User: The target is a (2Fe-2S) ferredoxin domain-containing protein from Bacteroidota, possibly just one domain of it, and the binder is an antibody Fv.

Target sequence: MEKINVKICVGTMCYVMGGAELRDVIESLPQNILEHLNVSYSPCLGCGKGEQAPPFIEVNGKRIAGVSKNSLIQIVKEEVRNVI

Starting Fv: VH: EVQLQESGPSLVKPSQTLSLTCSVTGDSVSSDVWSWIRKFPGNKLEYMGYITYDGRTGYHPSLKSRISITRDTSKNQHYLQLSSVTTEDTATYYCANLEDGYWGEGTLVTVSA VL: DIVLTQSPATLSVTPGDSVSLSCRASQSIRFILHWYQQKSHESPRLLIKYANMLESGIPSRFSGSGSGTDFTLSINSVETEDFGMYFCQQENRLPFTFGGGTKLEIK

Structure prediction before any mutation:
């Protein structure tokens, strides 16, 4: 079974712009979702000022901007649904 | 390259407001978040708070009632105000861009009658 | 608040020795731990971000490891310019906190 790679951006900018919750949210997802994920953390390497709003994640290499607690849950659930 | 320099009075009396300026010069940073950190006698470091490019702030809970961080984008300056100081606020104060690892030289502020 | 406990408080070595400095967090901080060097009368110098990412311009004799609560800064073959204070810092949760420091001094 191919797992979904989810990378949470943990730079200072991502933290202060609403990303602080994302690392807790992803880790507290139900086990039946978590078992399909490879969760990793990556620094925010200067994410481009003003172009897209932090916080950022990557899902299977695709960068997604402006991620909230609720949109993170929705994105991950949708990706898991697509591989089951 | 980015350079940061703290400035302000080196001596402040108890109950007064400590006011410092951070002046930023040089090229660009990868993260427009600016922080204040202080180092107490005895080498204890304390993160005080930050301000973002769009003016959001976050403060250390123990300082929240006394601290204000502001910015003047046109001057490339960020400001720290700490009210009602006591001798326990004696420290070297730094401004920093933590994401890129840029720190100012630090300025010693002594609170003494 | 997340407490970072650094040990030892002082480490006395001869140039050429290899050393390891410890930082332990009171709760998981994932990988969001940074290491700084501070020499007398200087500002802190960032060495390592996110536990193991060596900053540009920092000698390769410095390395970091660990995750969760236990972290290590290693210096392979200490040079005379390496003596000074070393601090760990977490950015996993506000308030961001620093360790109490390890003094690396000449034996």
């Amino acid at each position: 079974m191919e797992k979904i790679n989810v990378k949470i951006c943990v730079g200072t900018m991502c933290y202060v712009m609403g990303g602080a919750e994302l690392r807790d949210v992803i880790e507290s997802l139900p086990q039946n979702i978590l078992e399909h994920l490879n969760v990793s953390y990556s620094p925010c390497l200067g994410c481009g000022k003003g172009e897209q709003a932090p916080p950022f994640i990557e899902v299977n290499g695709k960068r997604i901007a402006g991620v909230s607690k609720n949109s993170l849950i929705q994105i991950v659930k949708e990706e898991v649904r697509n591989v089951i | 390259e980015v350079q940061l320099q703290e400035s302000g009075p080196s001596l402040v009396k108890p109950s007064q407001t400590l006011s410092l300026t951070c002046s930023v010069t040089g090229d660009s940073v990868s993260s427009d978040v600016w922080s204040w950190i202080r180092k107490f006698p005895g080498n204890k470091l304390e993160y005080m708070g930050y301000i973002t490019y769009d003016g959001r702030t976050g403060y250390h809970p123990s300082l929240k009632s006394r601290i204000s961080i502001t910015r003047d984008t046109s001057k490339n300056q960020h400001y720290l105000q700490l009210s009602s100081v006591t001798t326990e606020d004696t420290a070297t104060y730094y401004c920093a861009n933590l994401e890129d690892g840029y720190w100012g030289e630090g300025t010693l502020v002594t609170v003494s009658a | 608040d997340i407490v970072l406990t650094q040990s030892p408080a002082t480490l006395s070595v001869t140039p050429g020795d290899s050393v390891s400095l410890s930082c332990r967090a009171s709760q998981s901080i994932r990988f969001i731990l940074h290491w700084y060097q501070q020499k007398s009368h200087e500002s802190p110098r960032l060495l390592i971000k996110y536990a193991n990412m060596l900053e540009s311009g920092i000698p390769s004799r410095f390395s970091g490891s660990g995750s969760g609560t236990d972290f290590t800064l290693s210096i392979n073959s200490v040079e005379t310019e390496d003596f000074g204070m070393y601090f760990c810092q977490q950015e996993n949760r506000l308030p961001f906190t620093f360790g109490g420091g390890t003094k690396l001094e000449i034996k």

What is the site like?

Expert: Helices supply T12, M13, Y15, V16, M17 and the charged R23, D24 and E27. Strands add Y41 and S42, and loops add V10, G11, G18, P43 and P54. Target residues go unprefixed, while H: and L: mark the binder's heavy and light chains, each numbered sequentially. However plausible they seem, all structures and binding effects here are computed, not measured.

User: Call the best design so far the parent. Consider H:S30->T in CDR-H1, where serine grazes C47. Does it raise, lower or preserve binding?

Expert: It is predicted to preserve it. Threonine brushes C44, C47 and G48, probably too lightly to matter. The parent stays.

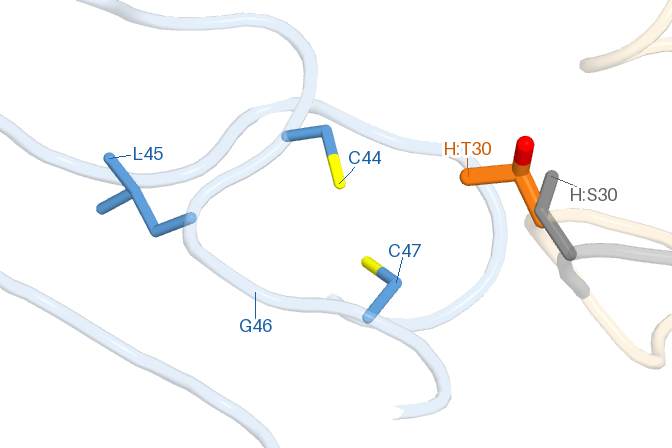
H:S30->T near C44, L45, G46 and C47, with the old side chain gray, the new one orange and target residues blue. Only one of the repeated predictions is pictured each time, with dashes for its possible hydrogen bonds; the discussion ignores those that don't recur across predictions.

User: H:D32 skims M13 and K49, and H:Y53 in CDR-H2 rests on M13. With H:D32->N and H:Y53->W, which way would binding move?

Expert: Probably nowhere, by prediction, so neither is kept. Asparagine skims only M13, while tryptophan covers M13, M17 and P54. H:E99 loses a hydrogen bond to T12, which may offset the wider coverage.

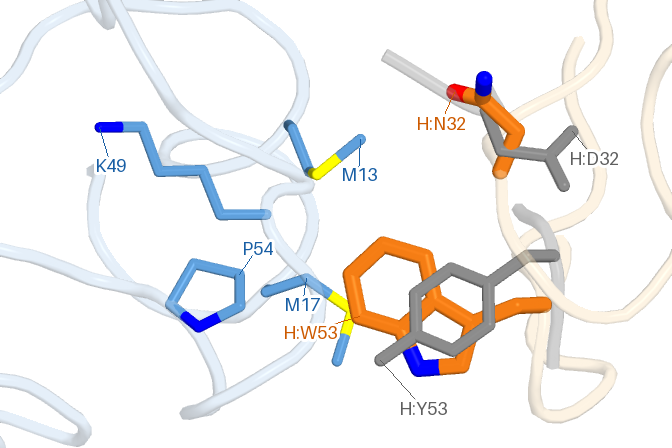
H:Y53->W and H:D32->N with M13, M17, K49 and P54.

User: H:D54 in CDR-H2 just reaches M17. Does H:D54->Y improve binding?

Expert: No, predicted binding is on a par, and the parent stands. The ring lies against M17, and H:S31 and H:R56 gain hydrogen bonds to the target's backbone, but H:Y53 leaves M13 for K49. It looks like an even trade.

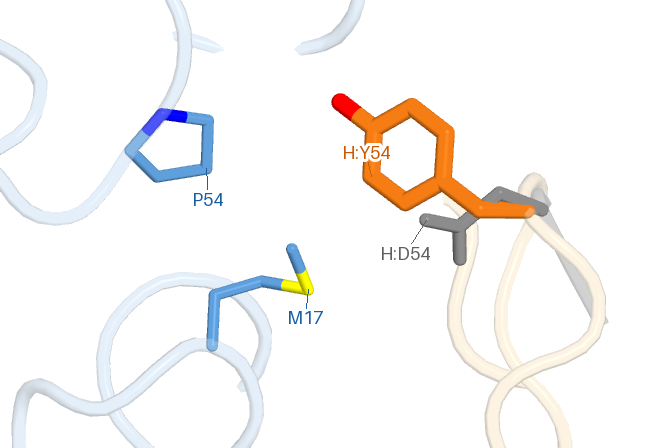
H:D54->Y beside M17 and P54.

User: Any penalty from H:D32->N with H:Y53->I, replacing the aspartate near M13 and K49 and the tyrosine on M13?

Expert: None; the model gives a bonus, and this mutant becomes the parent. Asparagine keeps the faint contacts, and isoleucine nestles against M13, M17 and P54. H:E99 trades a T12 hydrogen bond for one to M13's backbone, and L:R93 loses its D24 salt bridge. The tryptophan mutant also carries H:N32, so compact isoleucine apparently suits this hydrophobic patch better, though asparagine may contribute.

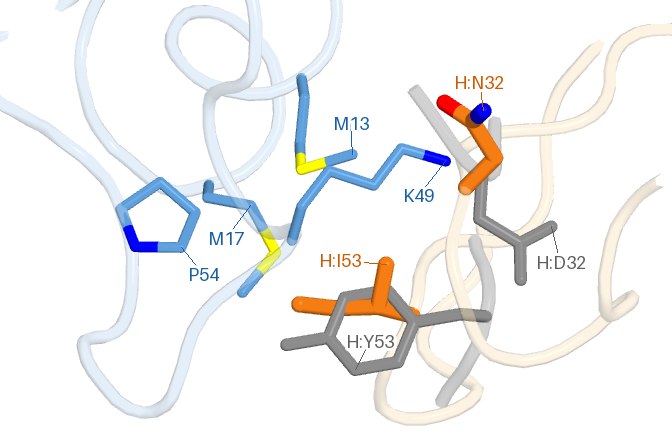
H:Y53->I and H:D32->N with M13, M17, K49 and P54.

User: L:R30 in CDR-L1 forms a salt bridge with E27 and presses against the like-charged R23. Could L:R30->K weaken the interaction?

Expert: Unlikely; it is predicted to strengthen it, and the change is kept. Lysine settles against Y41, with neither earlier contact evident in this structure. Less crowding of positive charge at R23 may be the benefit.

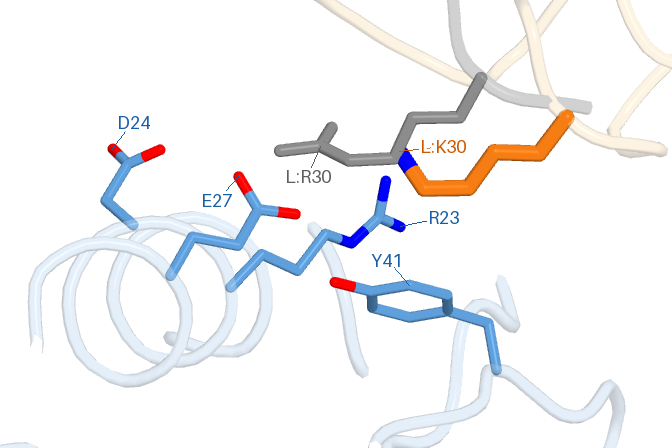
L:R30->K among R23, D24, E27 and Y41.

User: Consider L:E91->R in CDR-L3, where glutamate hydrogen-bonds to T12. What happens to binding?

Expert: The prediction rises, giving a new parent. Arginine also bonds to T12, whose hydroxyl can donate or accept. H:E99 regains its T12 bond at the expense of other contacts, and H:D54 meets M17. Perhaps arginine complements H:E99 better than a second acid does, but the contacts don't settle it.

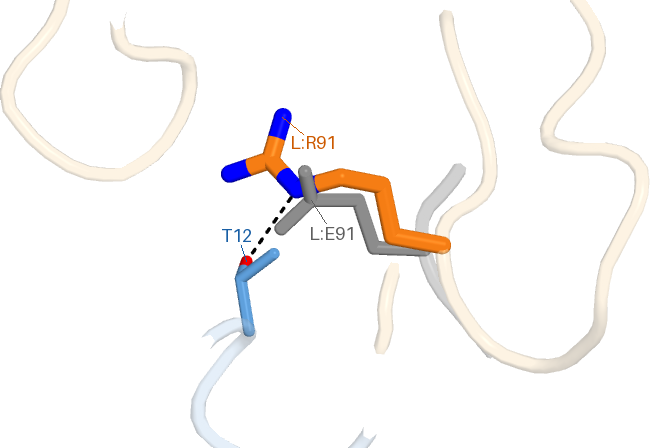
L:E91->R beside T12.

User: H:T52 in CDR-H2 sits against V16 and M17. Where would H:T52->F send binding?

Expert: Sharply downward in the model, so threonine stays. Phenylalanine touches M13, V16 and M17, but H:I53 loses M17 and P54, and H:D54 loses M17. The ring is probably too bulky here.

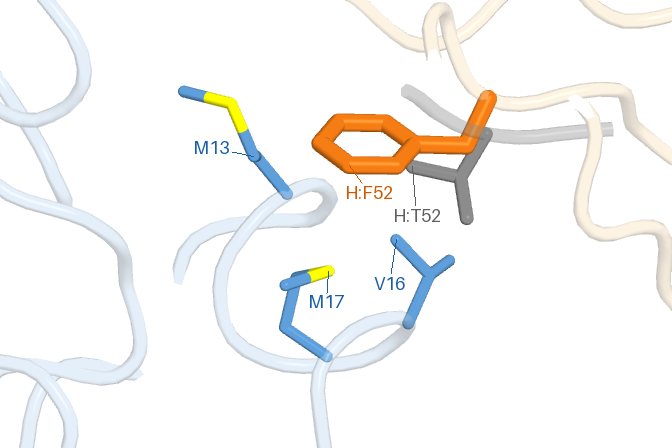
H:T52->F against M13, V16 and M17.

User: In CDR-L3, L:N92 hydrogen-bonds to R23 through backbone and side chain, and L:F96 lies on T12 and Y15. Is binding better with L:N92->D and L:F96->L?

Expert: No, predicted binding declines greatly, and both are dropped. Aspartate keeps the backbone bond and forms a salt bridge with R23, but leucine has no lasting target contact, and L:R93 loses the D24 bridge it holds in this parent. The missing ring is a plausible cause, though not isolated.

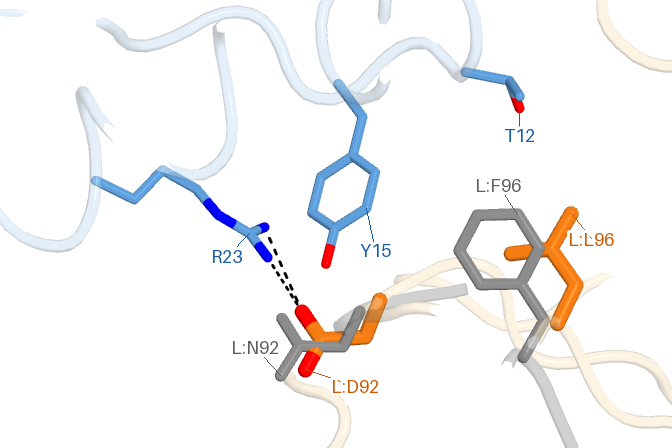
L:N92->D and L:F96->L with T12, Y15 and R23.

User: L:I32 in CDR-L1 contacts V10, while L:L94 in CDR-L3 leans on Y15 and bonds to it through the backbone. Any penalty from L:I32->F with L:L94->Y?

Expert: Yes, a large predicted one, so the parent holds. Both rings keep those contacts, and phenylalanine adds R23. In the heavy chain, contacts with P54 and M17 and a T12 hydrogen bond go, while others form. The added bulk may shift the fit, but neither change can be singled out.

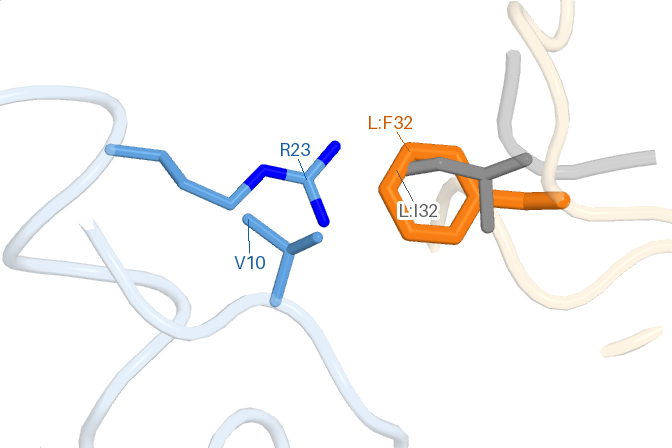
L:I32->F near V10 and R23.

User: H:T57 in CDR-H2 has no stable contact with the target. Could H:T57->S weaken binding?

Expert: Unlikely; the prediction stays similar, and the parent is unchanged. Serine makes no lasting contact either, so the lost methyl presumably matters little.

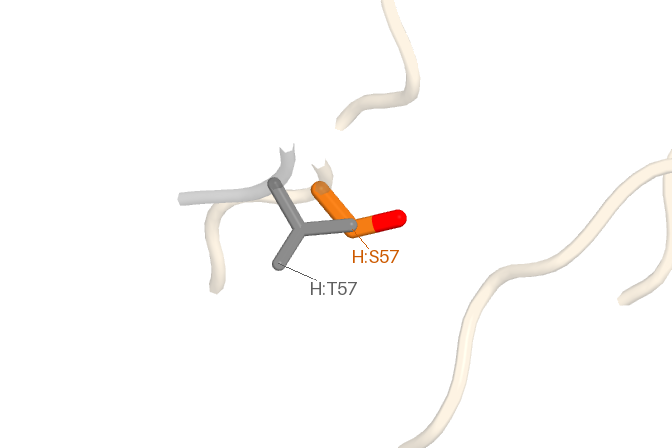
H:T57->S, with no target residue close enough to draw.

User: Consider H:S31->R together with H:T57->S. The CDR-H1 serine brushes M13, and the threonine stays clear of the target. Up, down or level?

Expert: Level in the model, so neither is adopted. Arginine only grazes M13 and G48, finding no acidic partner, and H:S57 remains out of contact.

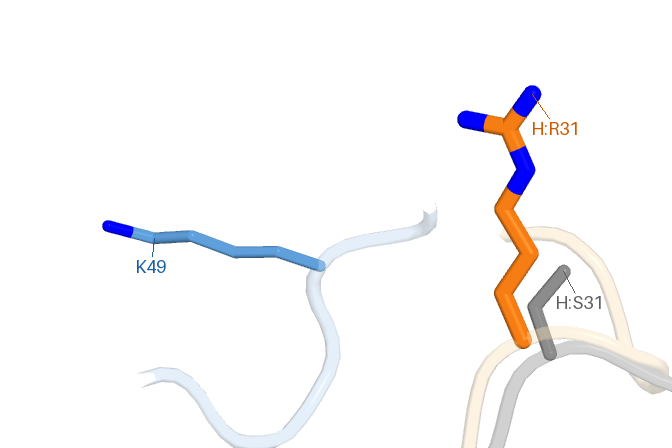
H:S31->R near K49.

User: If H:S31->R alone replaces that light touch on M13, which way does binding go?

Expert: It is expected to stay flat, leaving the parent in place. Arginine still just skims M13, suggesting a peripheral position, and a new contact between L:F31 and S42 brings no evident gain.

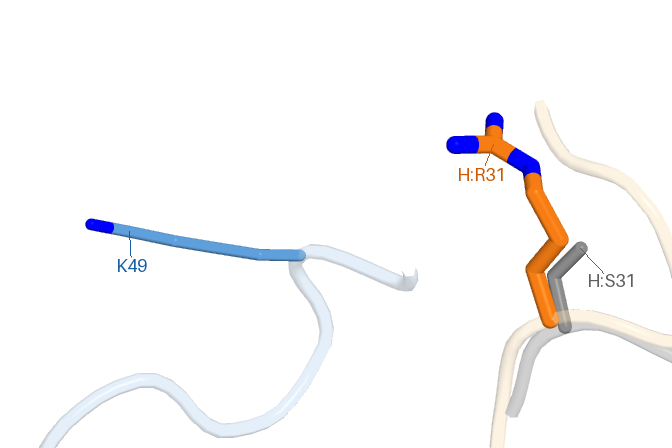
H:S31->R, as a single change, near K49.

User: Does L:I32->L, at the isoleucine resting on V10, improve binding?

Expert: No, computed binding is comparable, and isoleucine stays. Leucine covers V10 too, as befits its similar size. H:I53 and H:D54 shed the same contacts as in the H:T52->F mutant while others form elsewhere, so those losses alone may not explain that mutant's drop.

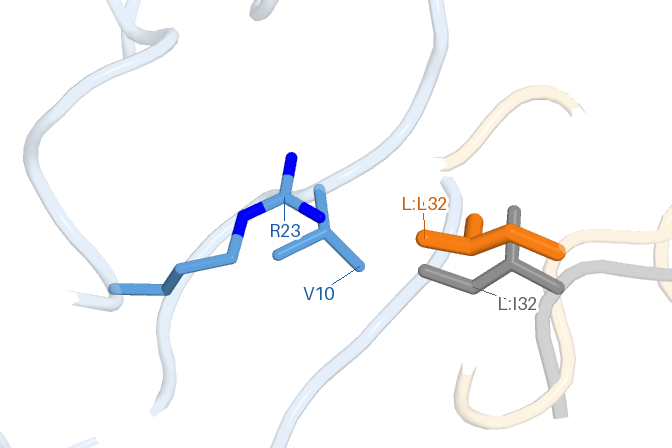
L:I32->L near V10 and R23.

User: H:D54 rests on M17, and L:L94 holds Y15 by packing and a backbone hydrogen bond. Any penalty from H:D54->T with L:L94->P?

Expert: Yes, a steep modelled penalty, and both are discarded. Threonine scarcely reaches M17, and H:I53 loses M13 and P54. Proline still touches Y15, but the hydrogen bond is gone. Its lack of a backbone NH may be responsible, though the threonine could share the blame.

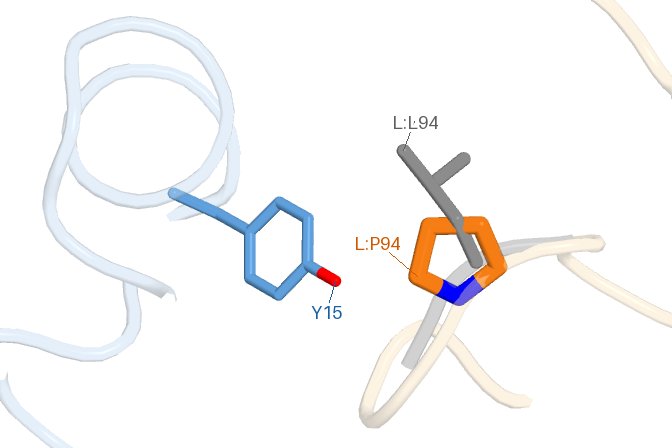
L:L94->P beside Y15.

User: H:S31 grazes M13, and H:R56 in CDR-H2 skims V16, M17 and G18. Could H:S31->I with H:R56->I weaken binding?

Expert: Yes, the model has it weaker, so the parent remains. H:I31 makes no lasting contact. H:I56 gains a hold on M17, but H:T52 loses V16 and H:I53 loses M13 and M17. The pair may unseat CDR-H2, with each change's share unknown.

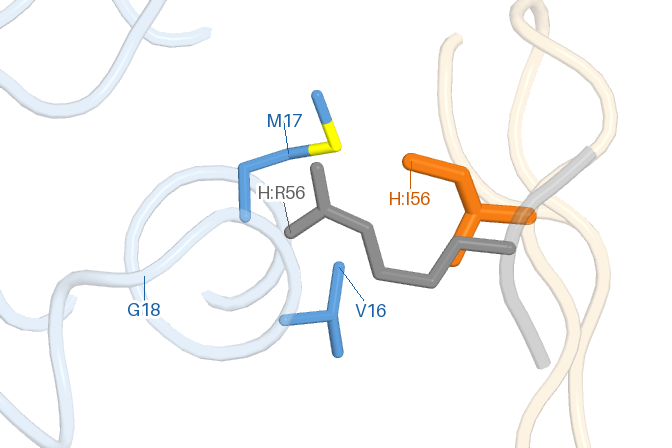
H:R56->I near V16, M17 and G18.

User: Consider H:V33->I in CDR-H1, where valine lies against M13 and V16. Does it raise, lower or preserve binding?

Expert: Predicted binding is preserved, and valine stays. Isoleucine meets the same residues, so the extra carbon seems to fit without adding anything.

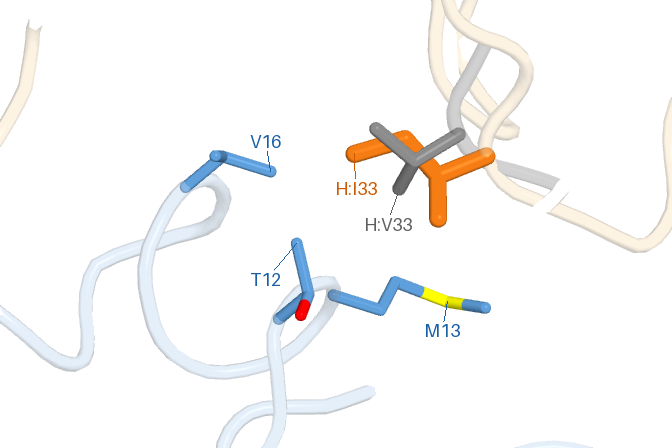
H:V33->I with T12, M13 and V16.

User: In the current parent, L:K30 lies on Y41 and forms a salt bridge with E27, close to R23. Which way would L:K30->A move binding?

Expert: Downward, the model says, so lysine is retained. Alanine loses steady contact with the target. Removing the charge near R23 apparently cannot repay the loss of E27 and Y41.

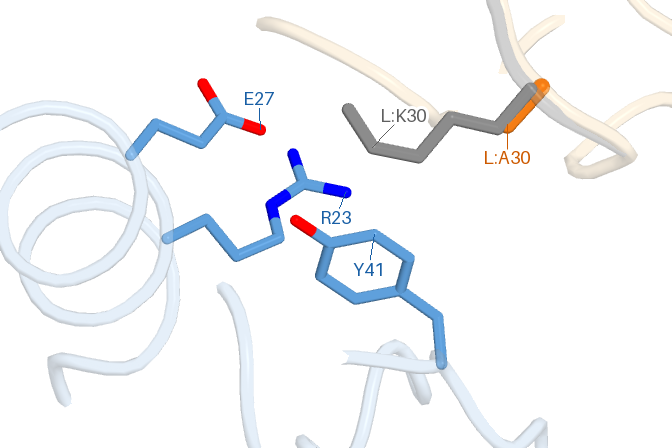
L:K30->A with R23, E27 and Y41.

User: L:N92 hydrogen-bonds to R23, and L:F96 covers T12 and Y15. Does L:N92->G with L:F96->L improve binding?

Expert: No, predicted binding falls a long way, and neither is kept. Glycine loses the hydrogen bonds, only brushing Y15 and R23, and leucine again fails to engage. Both mutants with L:L96 fare badly, which points to the lost ring, but both also alter L:N92.

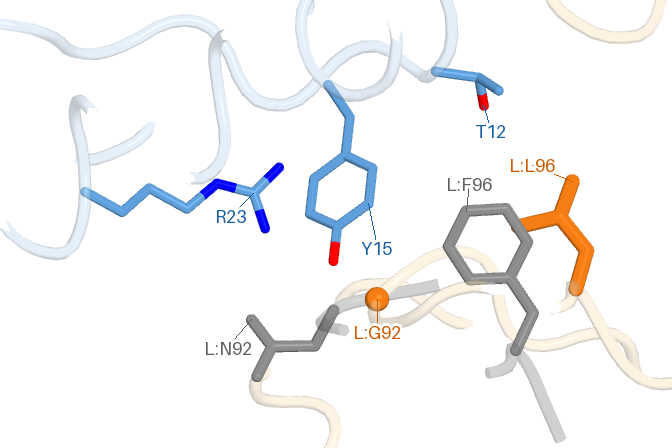
L:N92->G and L:F96->L with T12, Y15 and R23.

User: Which design comes out best overall?

Expert: The one carrying H:D32->N, H:Y53->I, L:R30->K and L:E91->R. It is predicted to bind far better than the start, and its interface is modelled with confidence.

Final Fv: VH: EVQLQESGPSLVKPSQTLSLTCSVTGDSVSSNVWSWIRKFPGNKLEYMGYITIDGRTGYHPSLKSRISITRDTSKNQHYLQLSSVTTEDTATYYCANLEDGYWGEGTLVTVSA VL: DIVLTQSPATLSVTPGDSVSLSCRASQSIKFILHWYQQKSHESPRLLIKYANMLESGIPSRFSGSGSGTDFTLSINSVETEDFGMYFCQQRNRLPFTFGGGTKLEIK

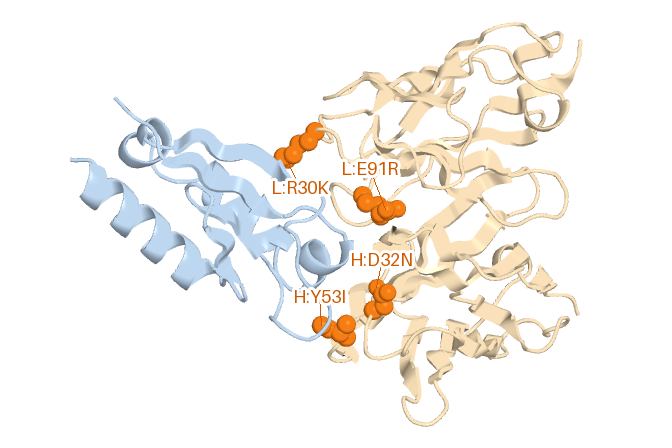
The whole final complex, with the target pale blue, the binder pale orange and side chains that differ from the start as orange spheres.

User: What does this target want from a binder?

Expert: On the patch of M13, V16, M17 and P54, the predictions favor compact side chains: valine or isoleucine at H:33, threonine at H:52, and isoleucine at H:53 in company with H:N32. H:Y50 also covers V16. Around T12 they favor the hydrogen-bonding L:R91 and H:E99, and at Y15 the ring of L:F96 and the side chain and backbone of L:L94.

Along the charged stretch, they prefer lysine at L:30 for E27 and Y41, with L:N92 bonding to R23 and L:R93 pairing with D24. Isoleucine or leucine at L:32 suits V10, while L:F31, L:Y50 and L:M53 cover P43.

They disfavor phenylalanine at H:52 and alanine at L:30. On evidence from paired changes only, they also caution against leucine at L:96, proline at L:94, rings at both L:32 and L:94, and isoleucines at both H:31 and H:56. The single changes at H:30, H:31, H:54 and H:57 offer no predicted gain.